A nanobody against a Lactobacillus PTS IIA subunit

Our target is subunit IIA of a PTS sugar transporter from Lactobacillus. The site spans helices, strands and loops, and mixes hydrophobic patches with charged side chains.

Here is the target: MTQLAGESAFCQQILQQMTLQPIGSQGMDMNAVLSAIVTAVPDEYVKDRLEVAQRLKKRLDLAPLGLPGSHLALLHTRTRAVSKCFFAIYDLAEPIAMTAMDQSKIMVKRQLLLLAPEDLPEASANVLGMISSFLVMSDQTLQLFESGNCQEIAAAIAQQYLGQVTQRLNQARGQS

And here is the starting nanobody: EVQLVESGGGLVQAGGSLRLSCVASGITSELVYMAWYRQPPGNERDWVATILNGRTYYADSVKGRFTVSRDNAKNTLYLQMNSLEPEDTATYYCWDNYLEIWGQGTLVTVSS

Structure prediction before any mutation:
Amino acid sequence: MTQLAGESAFCQQILQQMTLQPIGSQGMDMNAVLSAIVTAVPDEYVKDRLEVAQRLKKRLDLAPLGLPGSHLALLHTRTRAVSKCFFAIYDLAEPIAMTAMDQSKIMVKRQLLLLAPEDLPEASANVLGMISSFLVMSDQTLQLFESGNCQEIAAAIAQQYLGQVTQRLNQARGQS
Amino acid sequence: EVQLVESGGGLVQAGGSLRLSCVASGITSELVYMAWYRQPPGNERDWVATILNGRTYYADSVKGRFTVSRDNAKNTLYLQMNSLEPEDTATYYCWDNYLEIWGQGTLVTVSS
Repeated sequence: MTQLAGESAFCQQILQQMTLQPIGSQGMDMNAVLSAIVTAVPDEYVKDRLEVAQRLKKRLDLAPLGLPGSHLALLHTRTRAVSKCFFAIYDLAEPIAMTAMDQSKIMVKRQLLLLAPEDLPEASANVLGMISSFLVMSDQTLQLFESGNCQEIAAAIAQQYLGQVTQRLNQARGQS
Repeated sequence: EVQLVESGGGLVQAGGSLRLSCVASGITSELVYMAWYRQPPGNERDWVATILNGRTYYADSVKGRFTVSRDNAKNTLYLQMNSLEPEDTATYYCWDNYLEIWGQGTLVTVSS
């Protein structure tokens, strides 16, 4: 019960604060775009922008982060340099070539950013996991994140979360 | 505290099969975005496969031979490895993309 209350409060906080904005990318590679994206994050969410940018670049070196069959990439890091969880969407002014998770080459037009503090509560981690699961749940959800506006995406995430809470509560009642 | 523990490694002849398991403890929904990596002796850690929710992706060298699956009820990620070759010899690691944690690894040795 306490965990569901924390999840709901965090989900509402994320949905109220999530943004979708353009970001300049002309003449830039992905590392330069990452630096620009981190610069655009509001001060209240980050303690050390250089550390956040370096962590994101390290994640790119670890594995390709583009989503196959789309124009999306998902960037995530968890670090002390983040003060609070931050979810934002950036429309790139110019598409950038990137290697996708299946090793194919895609043109990224929209960058999803997910930042988490190192001491992330379990309730918050559950919500972030749900958002990522929803992103790739179907071709329709992937297209929503790729083409939707901020309000459409936020509304869909809220509906998905409510559905999961309902299912979890029904399963708990069925077991009691 | 979240931990990832791999198991199922061992010695197998070329052409054989093994199934690796990665049990995640201390989480309930963090198996959404996970991967398998391997480190051949004396080499860097190489990506093997990724699962993001219901979608799976494979390195070209293992495609068609390896399958990732998960059992959310048991918080367990699996790697089914078929038609094993000596080049598959490595320590295999489970990685949670969100928590940025590695398991301790499980050794697979494929003899010719």

Numbering runs sequentially along each chain, without an antibody scheme. Every structure and outcome here is a model's prediction, untested by experiment.

At the outset, the binder's CDR1 and CDR2 lie along the target helix running from Asn126 to Val136, CDR3 reaches target Arg55, Arg59 and His76, and framework aromatics cover target Leu62. We compare each variant with the parent sequence, meaning the best design so far.

We begin with R55M in CDR2 and N97Y in CDR3, which together rank about level with the parent sequence. Binder Met55 touches target Val136 but gives up a hydrogen bond there and a salt bridge to Asp139. Binder Tyr97 trades hydrogen bonds to target Arg59 for packing against Arg59 and Ala63. Neither replacement is kept.

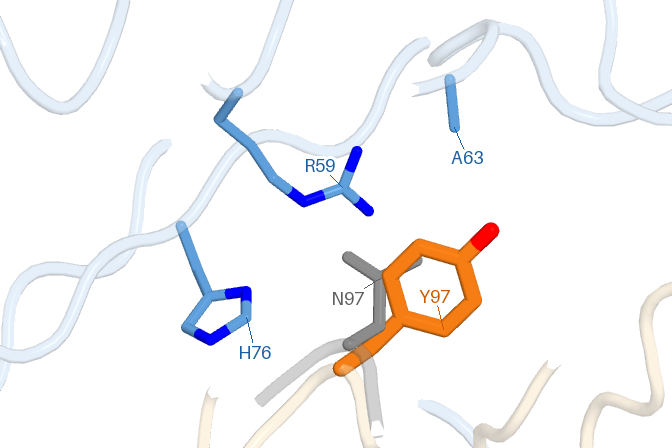
N97Y beside target Arg59, Ala63 and His76, with the old side chain gray, the new one orange and target residues blue. Here and below, any dashes link polar atoms that lie close in one sampled model; the text counts only contacts that most of the models share.

V32N in CDR1 with L99R in CDR3 is predicted to bind more tightly. Binder Asn32 exchanges valine's packing for a hydrogen bond to target Ser133. Where leucine hardly reached the target, Arg99 forms a salt bridge with target Glu122 and rests against Ala125. Either replacement could be responsible, and both are carried forward.

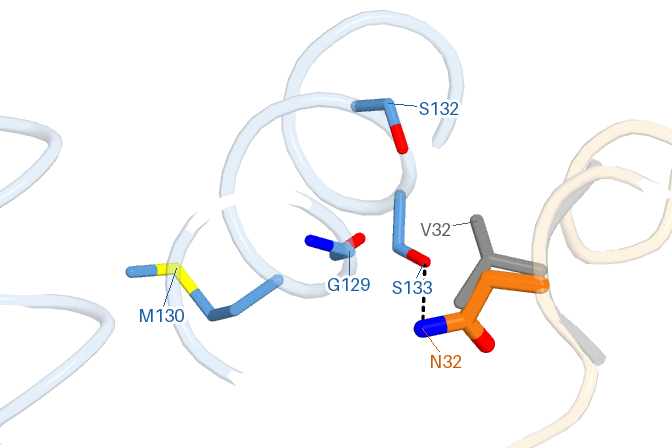
V32N beside target Gly129, Met130, Ser132 and Ser133.

Pairing L52N in CDR2 with N97F ranks far worse. Binder Leu52 lay against target Met101, Ser132 and Val136, a largely hydrophobic patch that asparagine scarcely reaches. Binder Phe97 finds target Leu65, Leu74 and His76 but loses the hydrogen bonds to Arg59. We cannot separate the two effects.

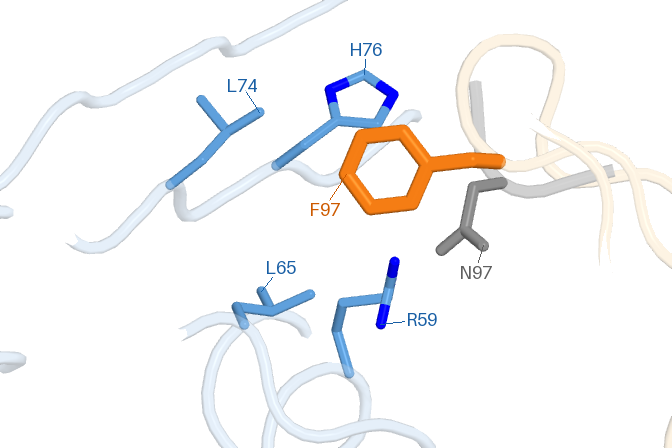
N97F among target Arg59, Leu65, Leu74 and His76.

The variant with N32L and the CDR3 replacement E100I ranks far below the parent sequence. Previously, binder Asn32 hydrogen-bonded to target Ser133, and Glu100 formed salt bridges with target Arg55 and Arg59. Hydrocarbon side chains can do neither, but this variant cannot be placed reliably on the target, so its contacts are unknown.

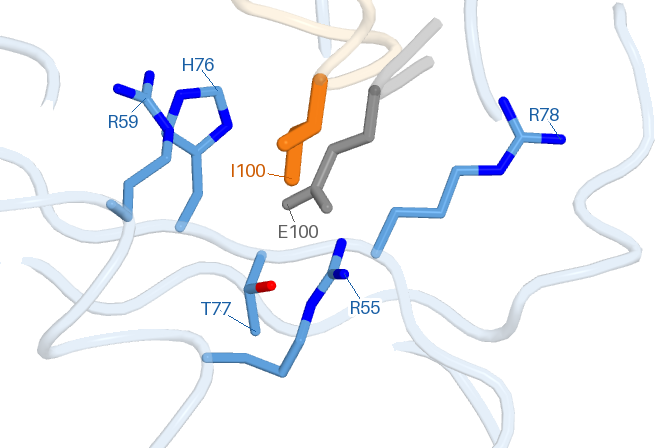
E100I with target Arg55, Arg59, His76, Thr77 and Arg78.

N97E on its own is predicted to bind much more tightly. The hydrogen bonds to target Arg59 become a salt bridge, and the glutamate also leans on target His76. Nearby, binder Tyr33 gains a hydrogen bond to that histidine, while binder Glu100 gives up its own bridge to Arg59. Position 97 seems the better place from which to meet that positive charge, and Glu97 joins the parent sequence.

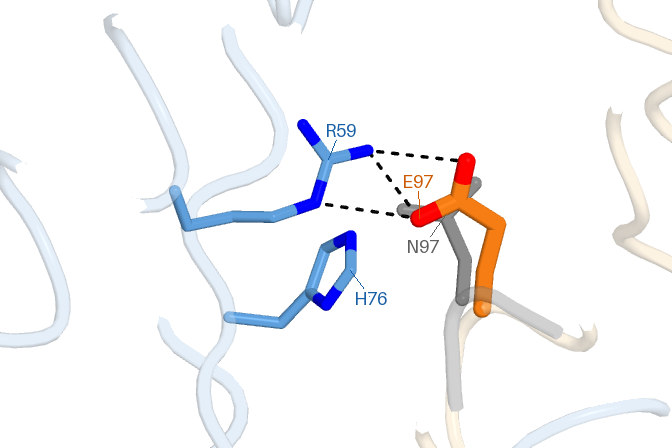
N97E beside target Arg59 and His76.

Next come A59Q in CDR2 and R99H, which are expected to hurt considerably. Binder position 59 only grazes target Gln103 with either side chain. His99 still hydrogen-bonds to target Glu122, but arginine's salt bridge and its hydrogen bond to target Asn126 are gone. The lost charge is a plausible cause, although this pair does not isolate it.

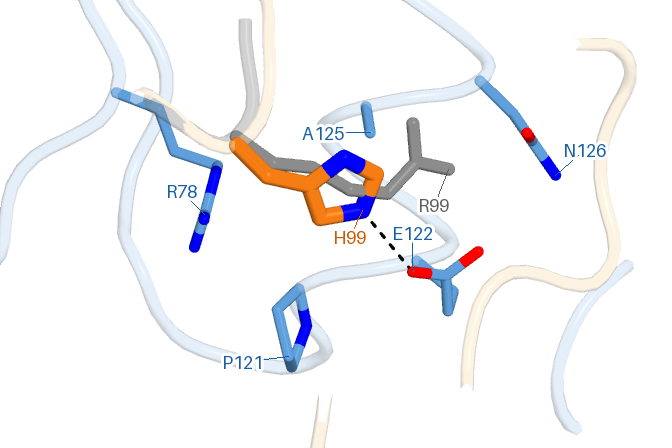
R99H near target Arg78, Glu122, Ala125 and Asn126.

E100Q alone is predicted to destabilize the complex greatly. Glutamine stays against target His76, Thr77 and Arg78, but loses the salt bridge to target Arg55 and the hydrogen bond to the Arg78 backbone. Binder Tyr33 also loses its bond to target His76. The amide apparently offers too little in exchange.

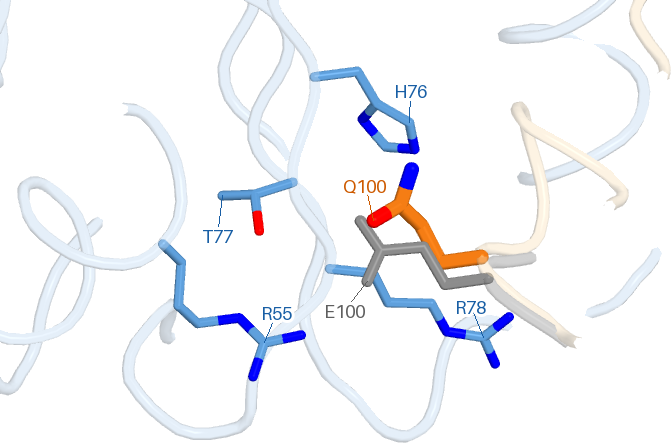
E100Q with target Arg55, His76, Thr77 and Arg78.

With N53W in CDR2, predicted binding is much weaker. Asparagine hydrogen-bonded to the backbone of target Ser133, whereas tryptophan lies across Ser133 and Met137, and binder Asn32 loses its own hold on that helix. A large ring here may crowd the neighboring loop out of position.

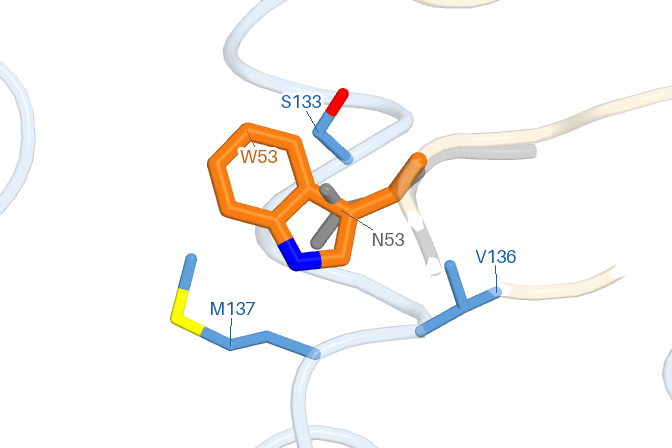
N53W beside target Ser133, Val136 and Met137.

S29G in CDR1 leaves the ranking essentially unchanged. Serine hydrogen-bonded to target Asn126, and glycine does so through its backbone, which suggests that the side chain is dispensable. The parent sequence stays as it is.

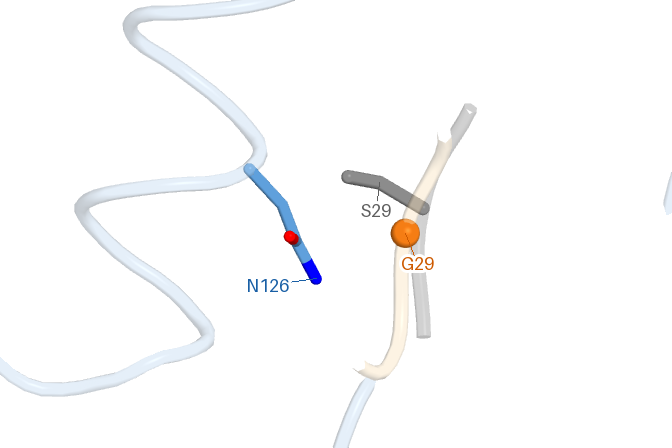
S29G beside target Asn126.

Combining G26Y in CDR1 with Y98T in CDR3 ranks worse. Binder Tyr26 finds no lasting contact, where glycine brushed target Glu122. The ring of binder Tyr98 touched target His76, Leu114, Leu128, Gly129 and Ser132, while threonine reaches Ala125 and Leu128 and makes a backbone hydrogen bond with Arg78. Poorer filling of that pocket may explain the drop, though Tyr26 could contribute.

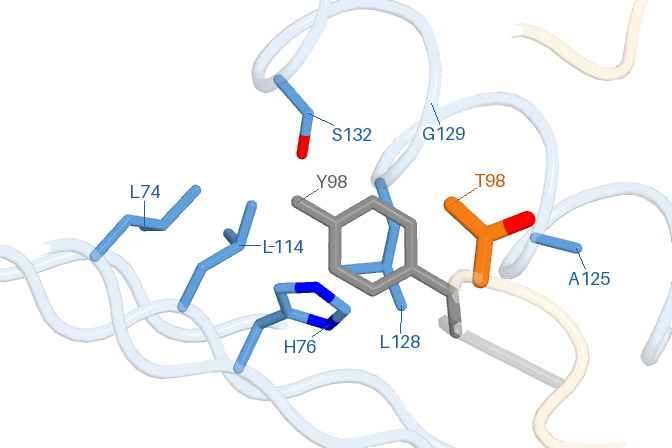
Y98T among target His76, Leu114, Ala125, Leu128, Gly129 and Ser132.

Now S29G returns alongside N53G, and the pair is predicted to stabilize the complex. Both glycines are kept, yet they merely skim the target, and the former hydrogen bonds to target Asn126 and Ser133 disappear. The contacts do not explain the gain. Since S29G alone was neutral, N53G is the likelier source, perhaps by letting CDR2 bend more comfortably.

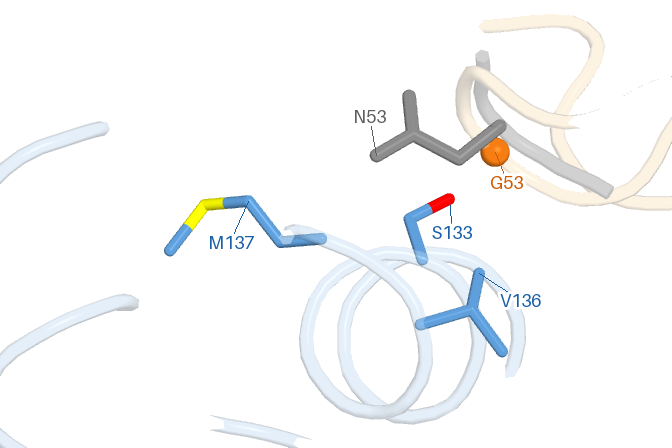
N53G beside target Ser133, Val136 and Met137.

N32H with L52I makes no appreciable difference to the ranking and is not adopted. Binder His32 preserves the hydrogen bond to target Ser133 and adds contact with Met130. Ile52 covers target Met101, Ser132 and Val136 just as leucine did, so both positions seem to keep their roles.

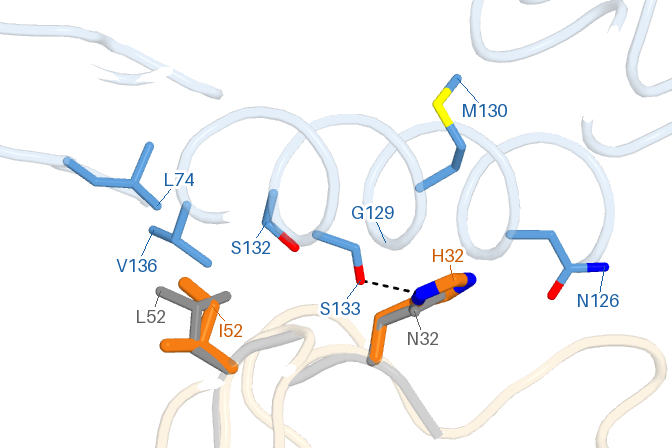
N32H and L52I near target Gly129, Met130, Ser132, Ser133 and Val136.

The single replacement R99Y is predicted to bind far more weakly. Tyrosine retains contact with target Ala125 but forfeits the salt bridge to Glu122 and the hydrogen bonds to Asn126 and Arg78. Taken with the histidine variant, this suggests that a long, positively charged side chain suits this spot better than a ring.

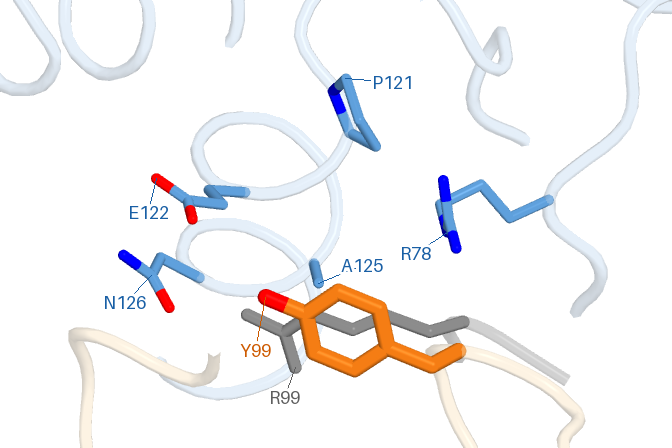
R99Y near target Arg78, Glu122, Ala125 and Asn126.

In CDR1, I27L and T28S rank on a par with the parent sequence and are left behind. Binder residue 27 remains at the fringe of target Glu122. Ser28 hydrogen-bonds to target Gln3 and Asn126 as threonine did, presumably because both carry a hydroxyl.

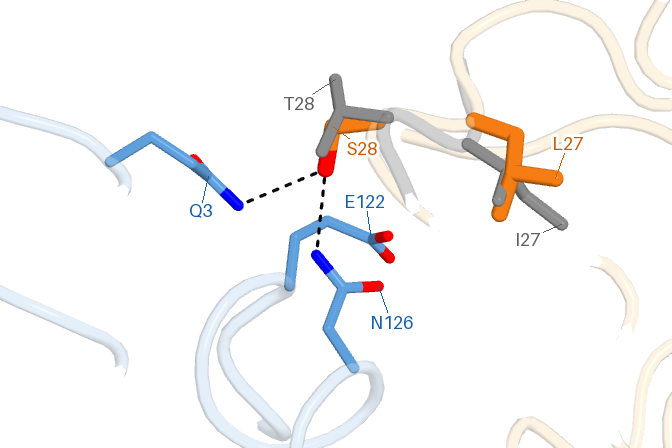
T28S and I27L with target Gln3, Glu122 and Asn126.

R55Q together with E100W is expected neither to help nor to hurt, so the parent sequence stands. Binder Gln55 keeps arginine's hydrogen bond to the backbone of target Val136. Trp100 lies against target Arg78 and has no salt bridge to target Arg55. That is surprising after E100Q. Perhaps the broad ring compensates where an amide cannot, but the contacts do not settle it.

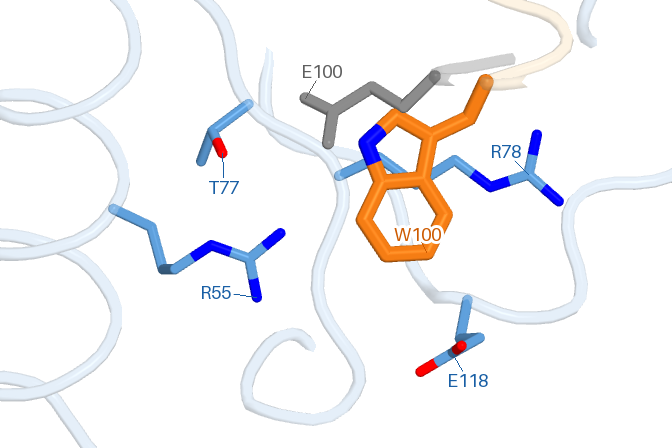
E100W with target Arg55, Thr77, Arg78 and Glu118.

For T28V with G53P, the prediction is a much less stable complex. Binder Val28 loses the hydrogen bonds to target Gln3 and Asn126, although its backbone finds Glu122. Pro53 presses on target Ser133, where glycine left room. The missing hydroxyl, a stiffer CDR2, or both could be to blame.

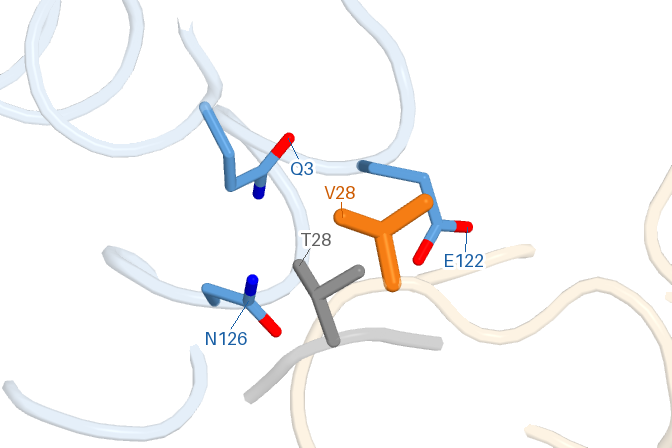
T28V beside target Gln3, Glu122 and Asn126.

L52W plus E97S ranks much worse. Binder Trp52 keeps leucine's partners and adds target Leu67 and a hydrogen bond to Ser132. Ser97 hydrogen-bonds to target Arg59 and His76 but cannot form the salt bridge. Losing that charge would fit what N97E showed, though tryptophan's bulk may also cost something.

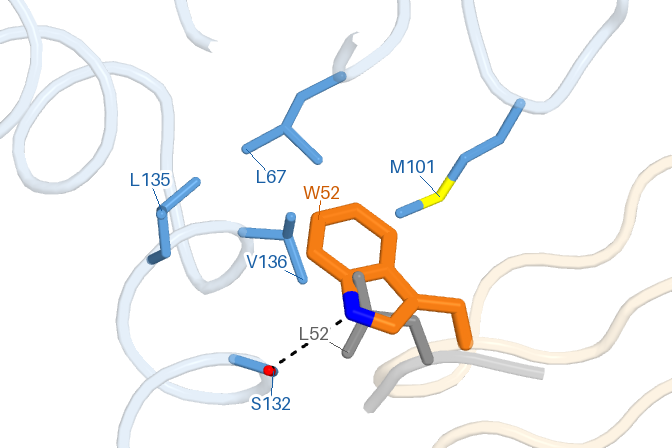
L52W among target Leu67, Met101, Ser132, Leu135 and Val136.

N32L by itself ranks about the same as the parent sequence and is not retained. Leucine sits against target Gly129 and Ser133 without asparagine's hydrogen bond, so that bond appears optional. This points toward E100I as the trouble in the earlier pairing, although the parent sequence has changed since then.

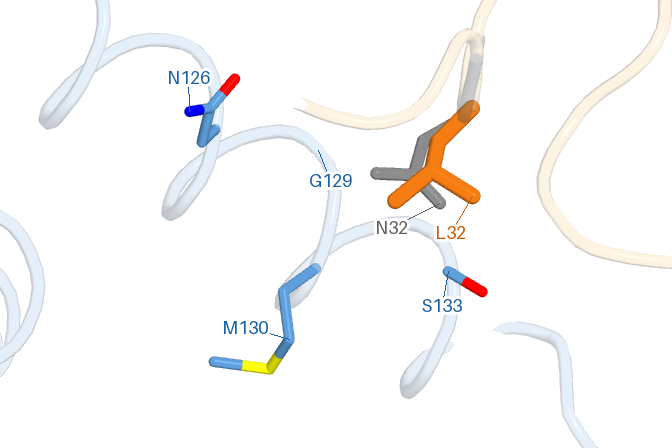
N32L near target Asn126, Gly129, Met130 and Ser133.

The best design overall carries S29G, V32N, N53G, N97E and L99R. It ranks far better than the start, and its interface is modelled with confidence.

Here is its sequence: EVQLVESGGGLVQAGGSLRLSCVASGITGELNYMAWYRQPPGNERDWVATILGGRTYYADSVKGRFTVSRDNAKNTLYLQMNSLEPEDTATYYCWDEYREIWGQGTLVTVSS

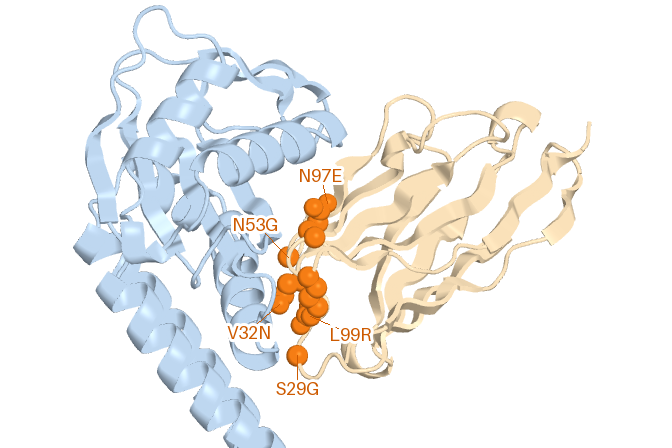
The whole final complex, with the target pale blue, the binder pale orange and side chains that differ from the start as orange spheres.

So what does this target want? The predictions favor a CDR3 that matches its charges, with binder Glu97 facing target Arg59 and binder Arg99 facing target Glu122. Between them, Tyr98 appears to fill the pocket by target His76 and Leu114. Binder Glu100 pairs with target Arg55, and although tryptophan is tolerated there alongside R55Q, glutamine is disfavored, and probably isoleucine too.

Elsewhere on the binder, the favored designs have a hydroxyl at 28, a medium-sized hydrophobic side chain at 52 against target Met101 and Val136, and glycine at 53, while positions 27, 29, 32 and 55 allow some variety. The predictions argue against removing the charge at 97 or 99 and against bulk at 53, and more tentatively against proline at 53 or a small side chain at 98.